Side-chain substitutions in a minibinder against an HxlR-type protein

Target, an HTH hxlR-type domain-containing protein from Hyphomicrobiales: MSFDLGPEPAAASGRLNCSVELQEYLSVVQRGLKAITGKWKGEILCLLSEGPKRFNELRRGIPGVTQHMLAAQLRDLEKSGLIVRHDYEQAPPRVEYELSEAGKALRTVGDALHDWAKTYAPASEIDRH

Starting binder, 63 residues: SPPKNFFEFLAEVGKKGQQKDFEAAVIAAFYSMLIRKYAAEGNEALAAQLRRMKAELVKEILQ

Computed backbone of the complex, before any changes:
Amino acid sequence: MSFDLGPEPAAASGRLNCSVELQEYLSVVQRGLKAITGKWKGEILCLLSEGPKRFNELRRGIPGVTQHMLAAQLRDLEKSGLIVRHDYEQAPPRVEYELSEAGKALRTVGDALHDWAKTYAPASEIDRH
Amino acid sequence: SPPKNFFEFLAEVGKKGQQKDFEAAVIAAFYSMLIRKYAAEGNEALAAQLRRMKAELVKEILQ
Repeated sequence: MSFDLGPEPAAASGRLNCSVELQEYLSVVQRGLKAITGKWKGEILCLLSEGPKRFNELRRGIPGVTQHMLAAQLRDLEKSGLIVRHDYEQAPPRVEYELSEAGKALRTVGDALHDWAKTYAPASEIDRH
Repeated sequence: SPPKNFFEFLAEVGKKGQQKDFEAAVIAAFYSMLIRKYAAEGNEALAAQLRRMKAELVKEILQ
């Protein structure tokens, strides 16, 4: 499948679809990166890789995080599907966070990304080096 | 010393405040792979477009 060389071919036929597919591919990659690179998210994920944690265990494990920021980042990670929140509905209240299966899979994704980058990250001076 | 796994790496990136640098580096590698591919295929117009898109996106991320 060839990519569009310029505007006039893009207006004609299915080449616009190939361009859109490429842009969509790259945007999905960037969305995945943002899910794991937001402020405090790396620290949270690392602590949860040790096992389930309560909110205050996470807060104590991340110097400098405020309660409001930690709650916001946990909501984002839950929305992204990387962690699950367990409310045990007990007295006294007990809520824990842990990695989802998708979150646990990040170890394998990281290894694959490293191996991919060794093959395709520029060791050569294609653009600027 | 290097981190022992990806989670330790993410935490180290976070402690150093390098989250945007990491994001930019990874997305730039994806662009560079595509640029290399299309340049090798003789599609210089697309390779040039991808180089511009890469530069603009990296600049946006690092702001």

The binder has three helices. Helix 1 lies against a largely nonpolar patch around target residues I36, L45, C46 and L106, helix 2 follows the target helix running from L22 to T37, and helix 3 reaches target Q30. All structures here are generated by computer, and all effects on binding are predicted from them rather than measured. Each candidate is compared with the parent sequence, meaning the best design so far, and substitutions always refer to the binder.

What happens when G14S adds a small polar side chain to helix 1? The candidate comes out ahead in the prediction. Glycine only grazes target E43, whereas serine hydrogen-bonds to E43 and to the backbone of target W40. Binder K15 also settles against E43. The new hydrogen bonds probably explain the gain, and S14 joins the parent sequence.

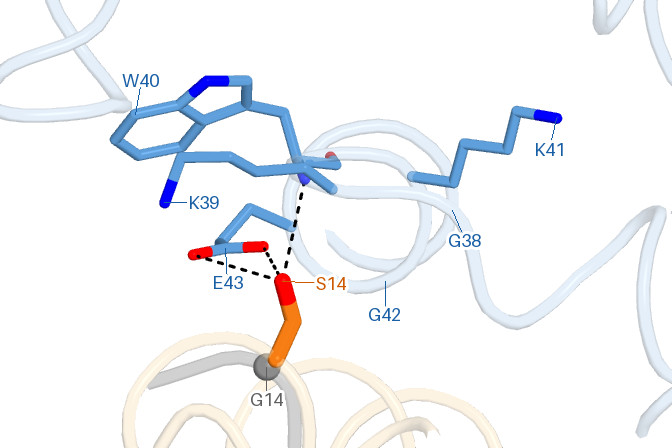
G14S beside target W40, G42 and E43, with the old side chain gray, the new one orange and target residues blue. In every panel, a dashed line is a polar contact in that particular model; the text follows the consensus of the predictions, so the two can differ.

How do Q49V and R52V, both in helix 3, fare together? The prediction puts them about level with the parent sequence, which stays. Valine loses the contact that Q49 makes with target F3, and position 52 has no consistent partner either way. Binder E23 also slips off target L33. Neither loss seems to cost much.

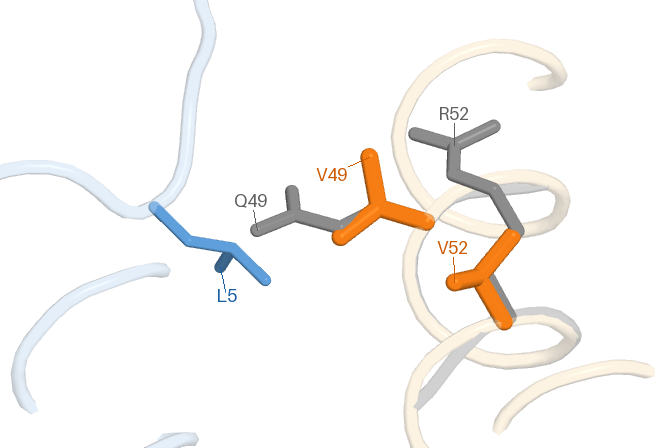
Q49V and R52V near target L5, with the old binder overlaid on the new pose.

What does L57T do in helix 3? It moves the design ahead in the prediction and is carried forward. Leucine rests against target Q30, while the smaller threonine hardly reaches it. A polar side chain may be a better neighbor for glutamine, but the contacts do not explain the gain.

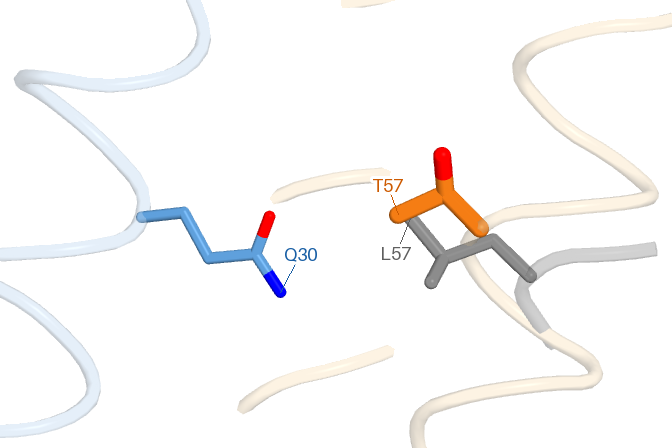
L57T beside target Q30.

What follows when S14N exchanges a hydroxyl for an amide? This candidate falls far behind in the prediction and is dropped. Serine hydrogen-bonds to target E43, but the asparagine variant cannot be placed reliably on the target, so its contacts are unknown. Since glycine and serine both fit, the space may be too tight for asparagine.

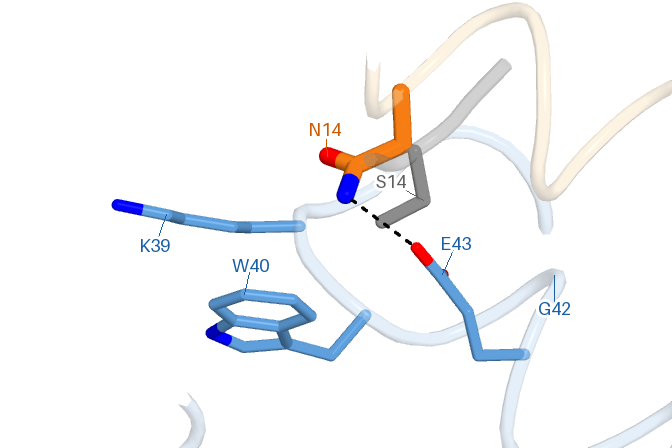
S14N with target K39, W40, G42 and E43.

Where does F6M in helix 1, paired with A39S in helix 2, leave the design? Behind in the prediction, so neither is kept. F6 lies against target I36, L106 and G110, and methionine retains L106 and G110 but loses I36. Position 39 has no regular target contact in either form. The missing ring is the likelier cause, though the two substitutions are not separated.

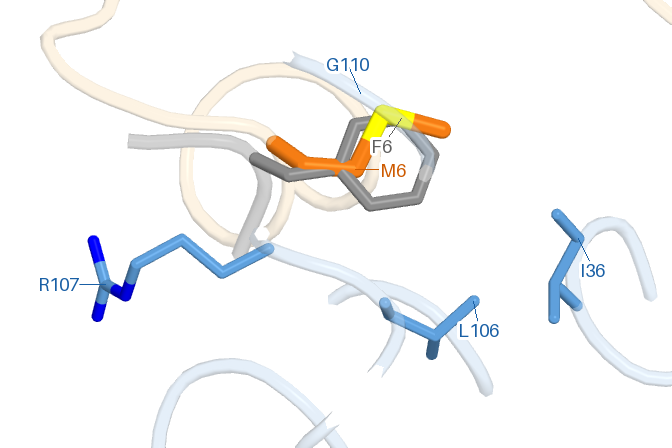
F6M among target I36, L106, R107 and G110.

What is the effect of A29V and R36Y in helix 2? The pair comes out behind in the prediction and is set aside. Valine brushes target W116, where alanine had no lasting contact, and neither residue at position 36 engages the target. These contacts offer no clear explanation.

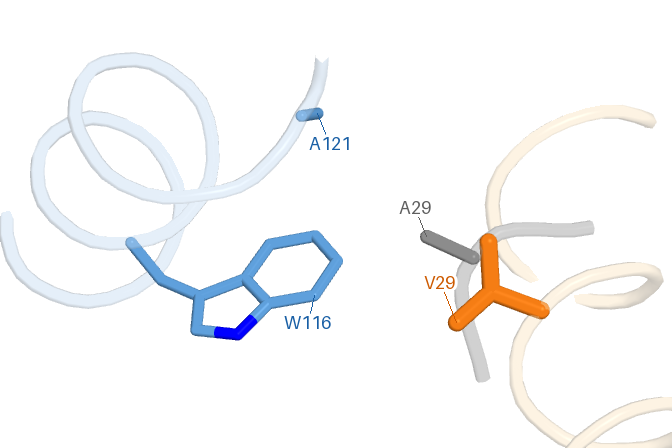
A29V near target W116 and A121.

How does a candidate with A11G in helix 1 and Q49E in helix 3 compare? It roughly ties in the prediction, leaving the parent sequence unchanged. Alanine sits against target E43 and C46, which glycine merely skims, and binder F7 loses C46. Meanwhile, binder S14 nestles against target G42 and E43, and E49 just reaches target N17. Small losses and gains may cancel.

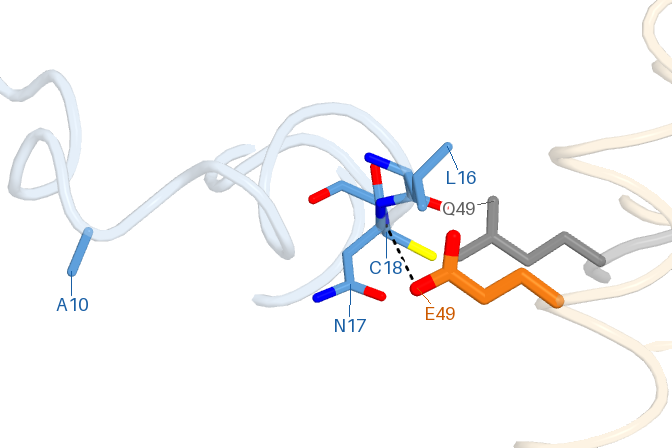
Q49E near target L16, N17 and C18.

What if F30T removes an aromatic ring from helix 2, alongside Q49S? The predicted result is about even, and neither is adopted. F30 leans on target Y25 and V29, while threonine has only glancing contact with these and with target L26 and W116. Position 49 has no stable partner before or after. This ring appears dispensable despite sitting in the interface.

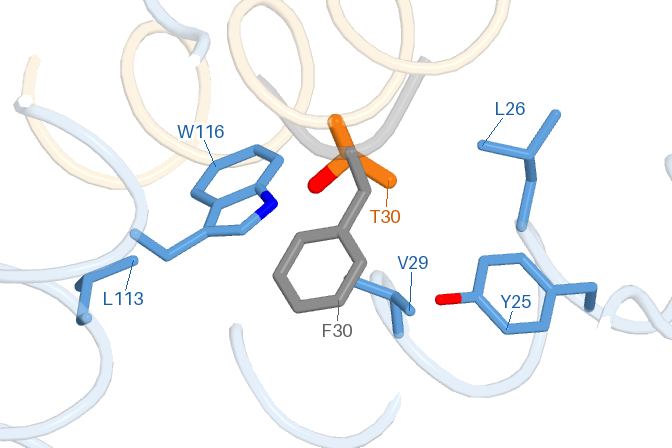
F30T among target Y25, L26, V29 and W116.

What comes of E23V, which makes a charged position in helix 2 nonpolar? The candidate lands far behind in the prediction, so E23 stays. Glutamate hydrogen-bonds to target Q30, forms a salt bridge with target K34 and lies along target L33. Valine keeps L33 and meets target I36 and T37, but can make neither polar interaction. Other contacts rearrange too, with binder F22 leaving T37 and binder Q19 gaining a hydrogen bond to its backbone. The new contacts apparently cannot replace those of the carboxylate.

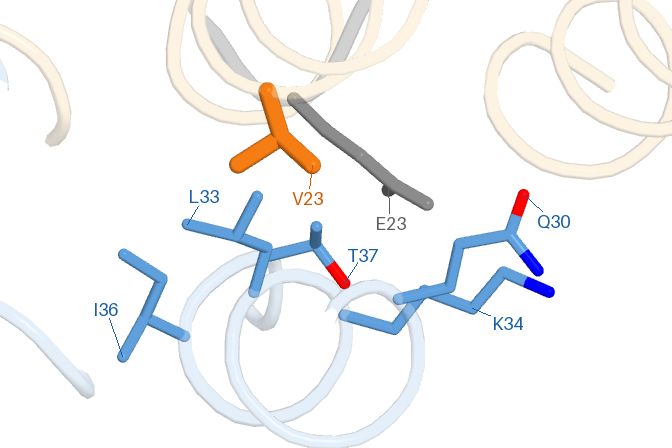
E23V with target Q30, L33, K34, I36 and T37.

How does the design respond to F7V in helix 1? It drops far behind in the prediction, and F7 is retained. The ring fills a pocket lined by target L45, C46, S49, L99, L106 and R107, of which valine reaches only L45 and C46. The binder shifts position, and its A11 loses target C46. Valine is also hydrophobic, so size and shape are probably what let F7 anchor the helix.

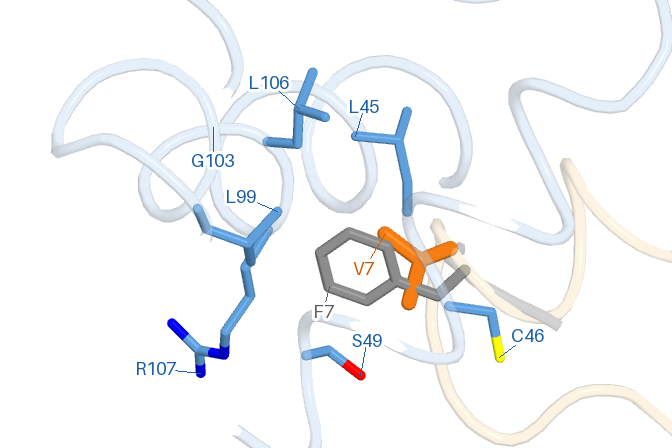
F7V among target L45, C46, S49, L99, L106 and R107.

What does Q49E do on its own? It finishes about level in the prediction and is not kept. Neither glutamine nor glutamate holds a target contact here. This suggests that A11G, its earlier companion, is also close to neutral.

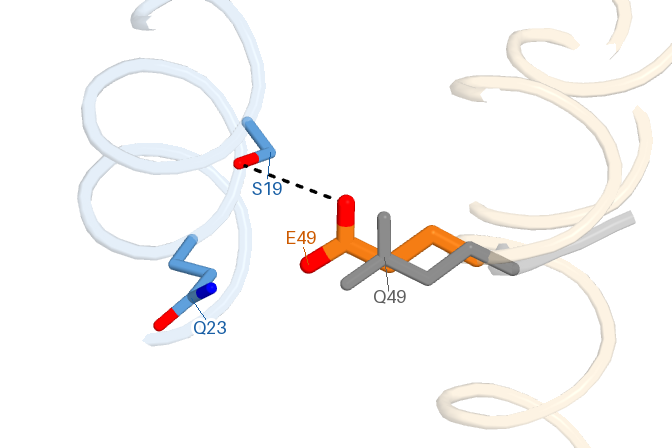
Q49E near target S19 and Q23, with the old binder overlaid on the new pose.

What about Q49L with R51Q in helix 3? The candidate is neither ahead nor behind in the prediction, and the parent sequence stands. Leucine gains only a faint touch on target S19 and Q23, while position 51 remains unengaged. A nonpolar side chain presumably adds little unless it is buried.

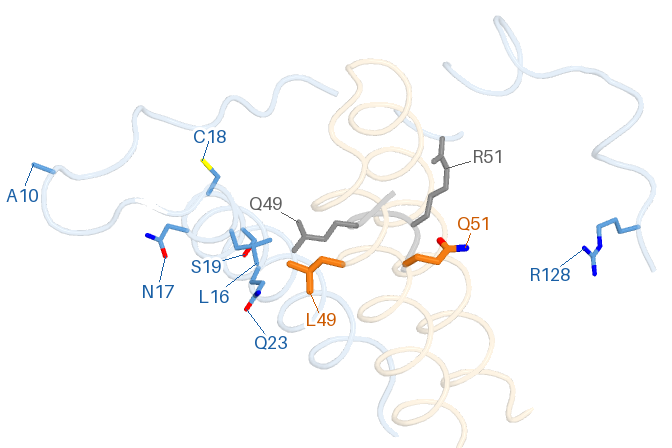
Q49L and R51Q near target N17, S19, Q23 and R128.

What happens when F6R places a positive charge in helix 1? The prediction puts it far behind, and it is discarded. Arginine gives up the ring's contacts with target I36, L106 and G110, turning to target R107 and forming a salt bridge with target D111. The binder moves, pulling its F7 off target L99 and its Q19 off target T37. Together with the methionine candidate, this suggests that position 6 needs a well-fitting nonpolar group more than an ion pair.

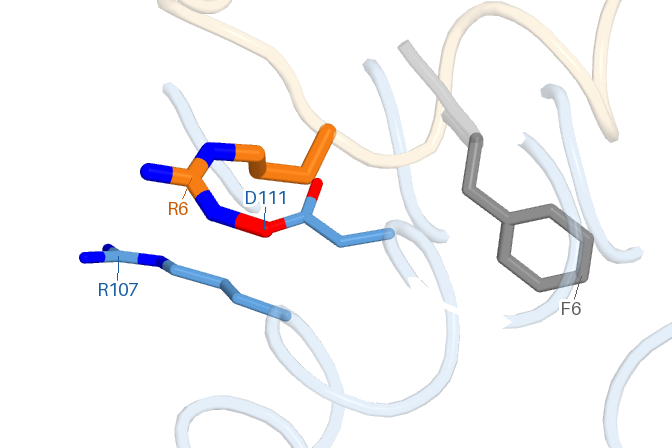
F6R beside target R107 and D111, with the old binder overlaid on the new pose.

How does R51K, an exchange of basic residues in helix 3, turn out? It runs about even in the prediction, so R51 remains. Neither side chain has a consistent target partner, and a new contact between binder L50 and target L22 makes no evident difference.

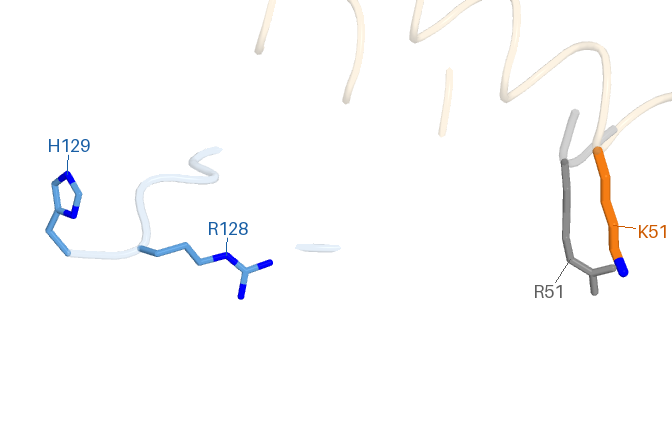
R51K near target R128 and H129.

What results from combining I27M in helix 2 with Q49D in helix 3? This pair comes out ahead in the prediction, and both enter the parent sequence. Isoleucine contacts target V29 and Q30, and the longer, flexible methionine extends that coverage to target L26 and L33. Where Q49 had no partner, aspartate hydrogen-bonds to both the side chain and the backbone of N17 in a target loop. None of the other replacements at 49 makes these bonds, but either substitution, or both, could account for the gain.

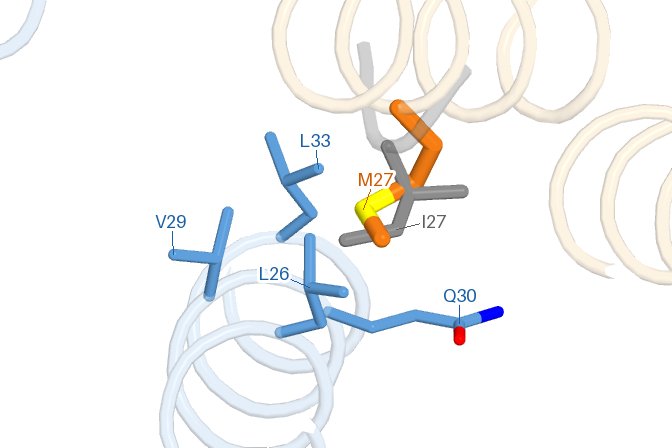
I27M among target L26, V29, Q30 and L33.

Where do A11R in helix 1 and F30V in helix 2 place the design? Ahead in the prediction, and both are carried forward. Arginine rests on target E43 and C46, as alanine did. Its charge may suit the acidic E43, although no salt bridge appears. Valine trades the ring's contacts with target Y25, V29, L113 and W116 for light touches in the same area. In helix 3, binder A45 and M53 gain contacts with target N17 and R15, respectively. The credit cannot be assigned to either substitution alone.

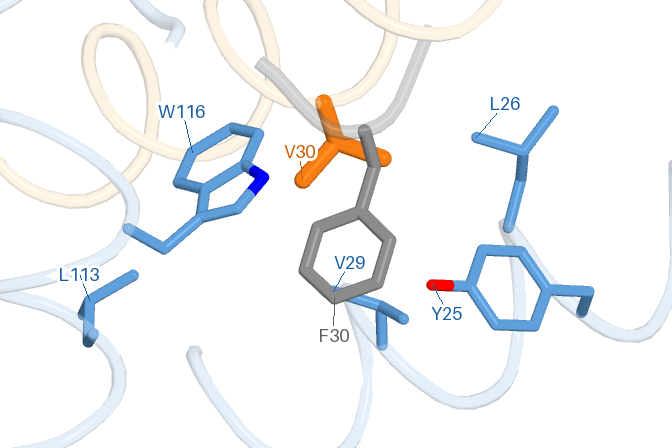
F30V among target Y25, L26, V29, L113 and W116.

What does R11P do to this parent sequence? It sends the design far behind in the prediction, so R11 stays. Proline still meets target E43 and C46 and adds G42, but neighboring contacts change: binder F7, L10 and K15 lose target C46, I36 and E43, respectively, while L10 turns to target G42 and L45. Proline lacks the backbone hydrogen that helical hydrogen bonding needs. As alanine, glycine and arginine are all tolerated, distortion of helix 1 is the likely problem.

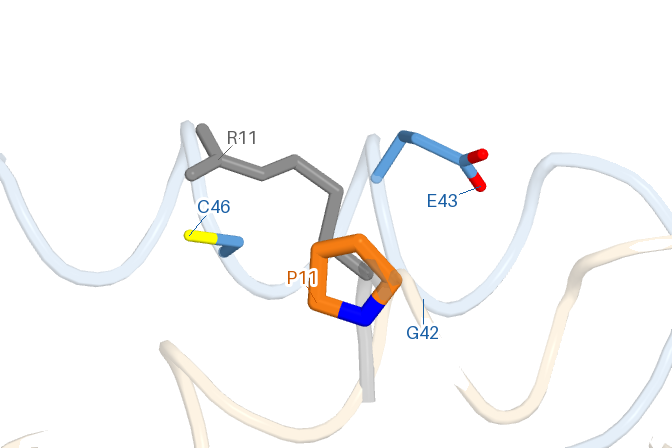
R11P beside target G42, E43 and C46.

How does E23T, a short polar replacement in helix 2, fare? It comes out behind in the prediction and is not adopted. Threonine keeps contact with target L33 but loses the hydrogen bond to target Q30 and the salt bridge to target K34. As with valine, the lack of glutamate's reach and charge probably accounts for the setback.

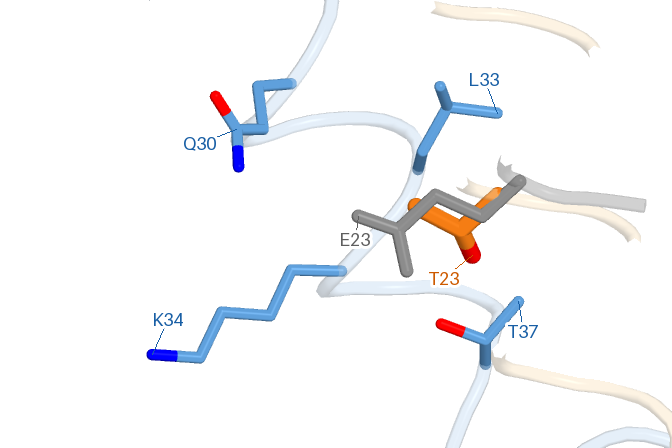
E23T with target Q30, L33, K34 and T37.

The best design overall carries A11R, G14S, I27M, F30V, Q49D and L57T. It comes out far ahead of the starting binder in the prediction, and its interface is modelled with confidence.

Its sequence is: SPPKNFFEFLREVSKKGQQKDFEAAVMAAVYSMLIRKYAAEGNEALAADLRRMKAETVKEILQ

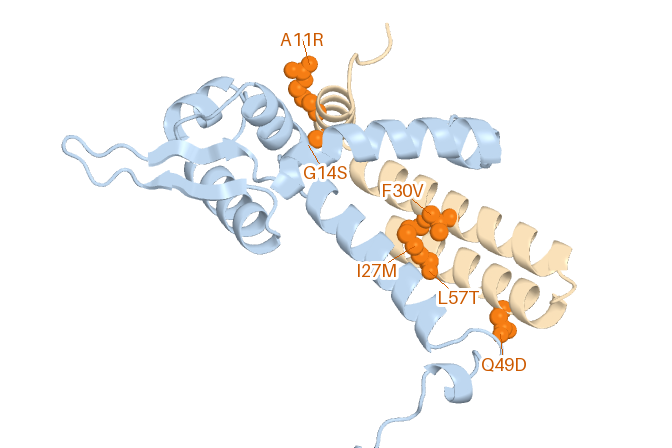
The final complex, with the target pale blue, the binder pale orange and side chains that differ from the start as orange spheres.

Against this target, the predictions favor a binder anchored by large aromatic side chains in an unbroken helix 1: F6 against target I36, L106 and G110, and F7 in the pocket around target L45, L99 and L106. They favor a small hydrogen-bond donor at position 14, facing target E43, while position 11 accepts side chains as different as alanine and arginine.

In helix 2, they favor glutamate at 23 to engage target Q30 and K34, with nonpolar contacts along the same target helix. Methionine at 27 is favored in combination with aspartate at 49, which ties helix 3 to target N17. Position 30 needs no ring, position 57 does better with threonine than leucine, and the changes tried at 51 and 52 matter little. The things to avoid are shrinking F7, putting arginine at 6, enlarging S14 to asparagine, removing the carboxylate at 23 and placing proline at 11.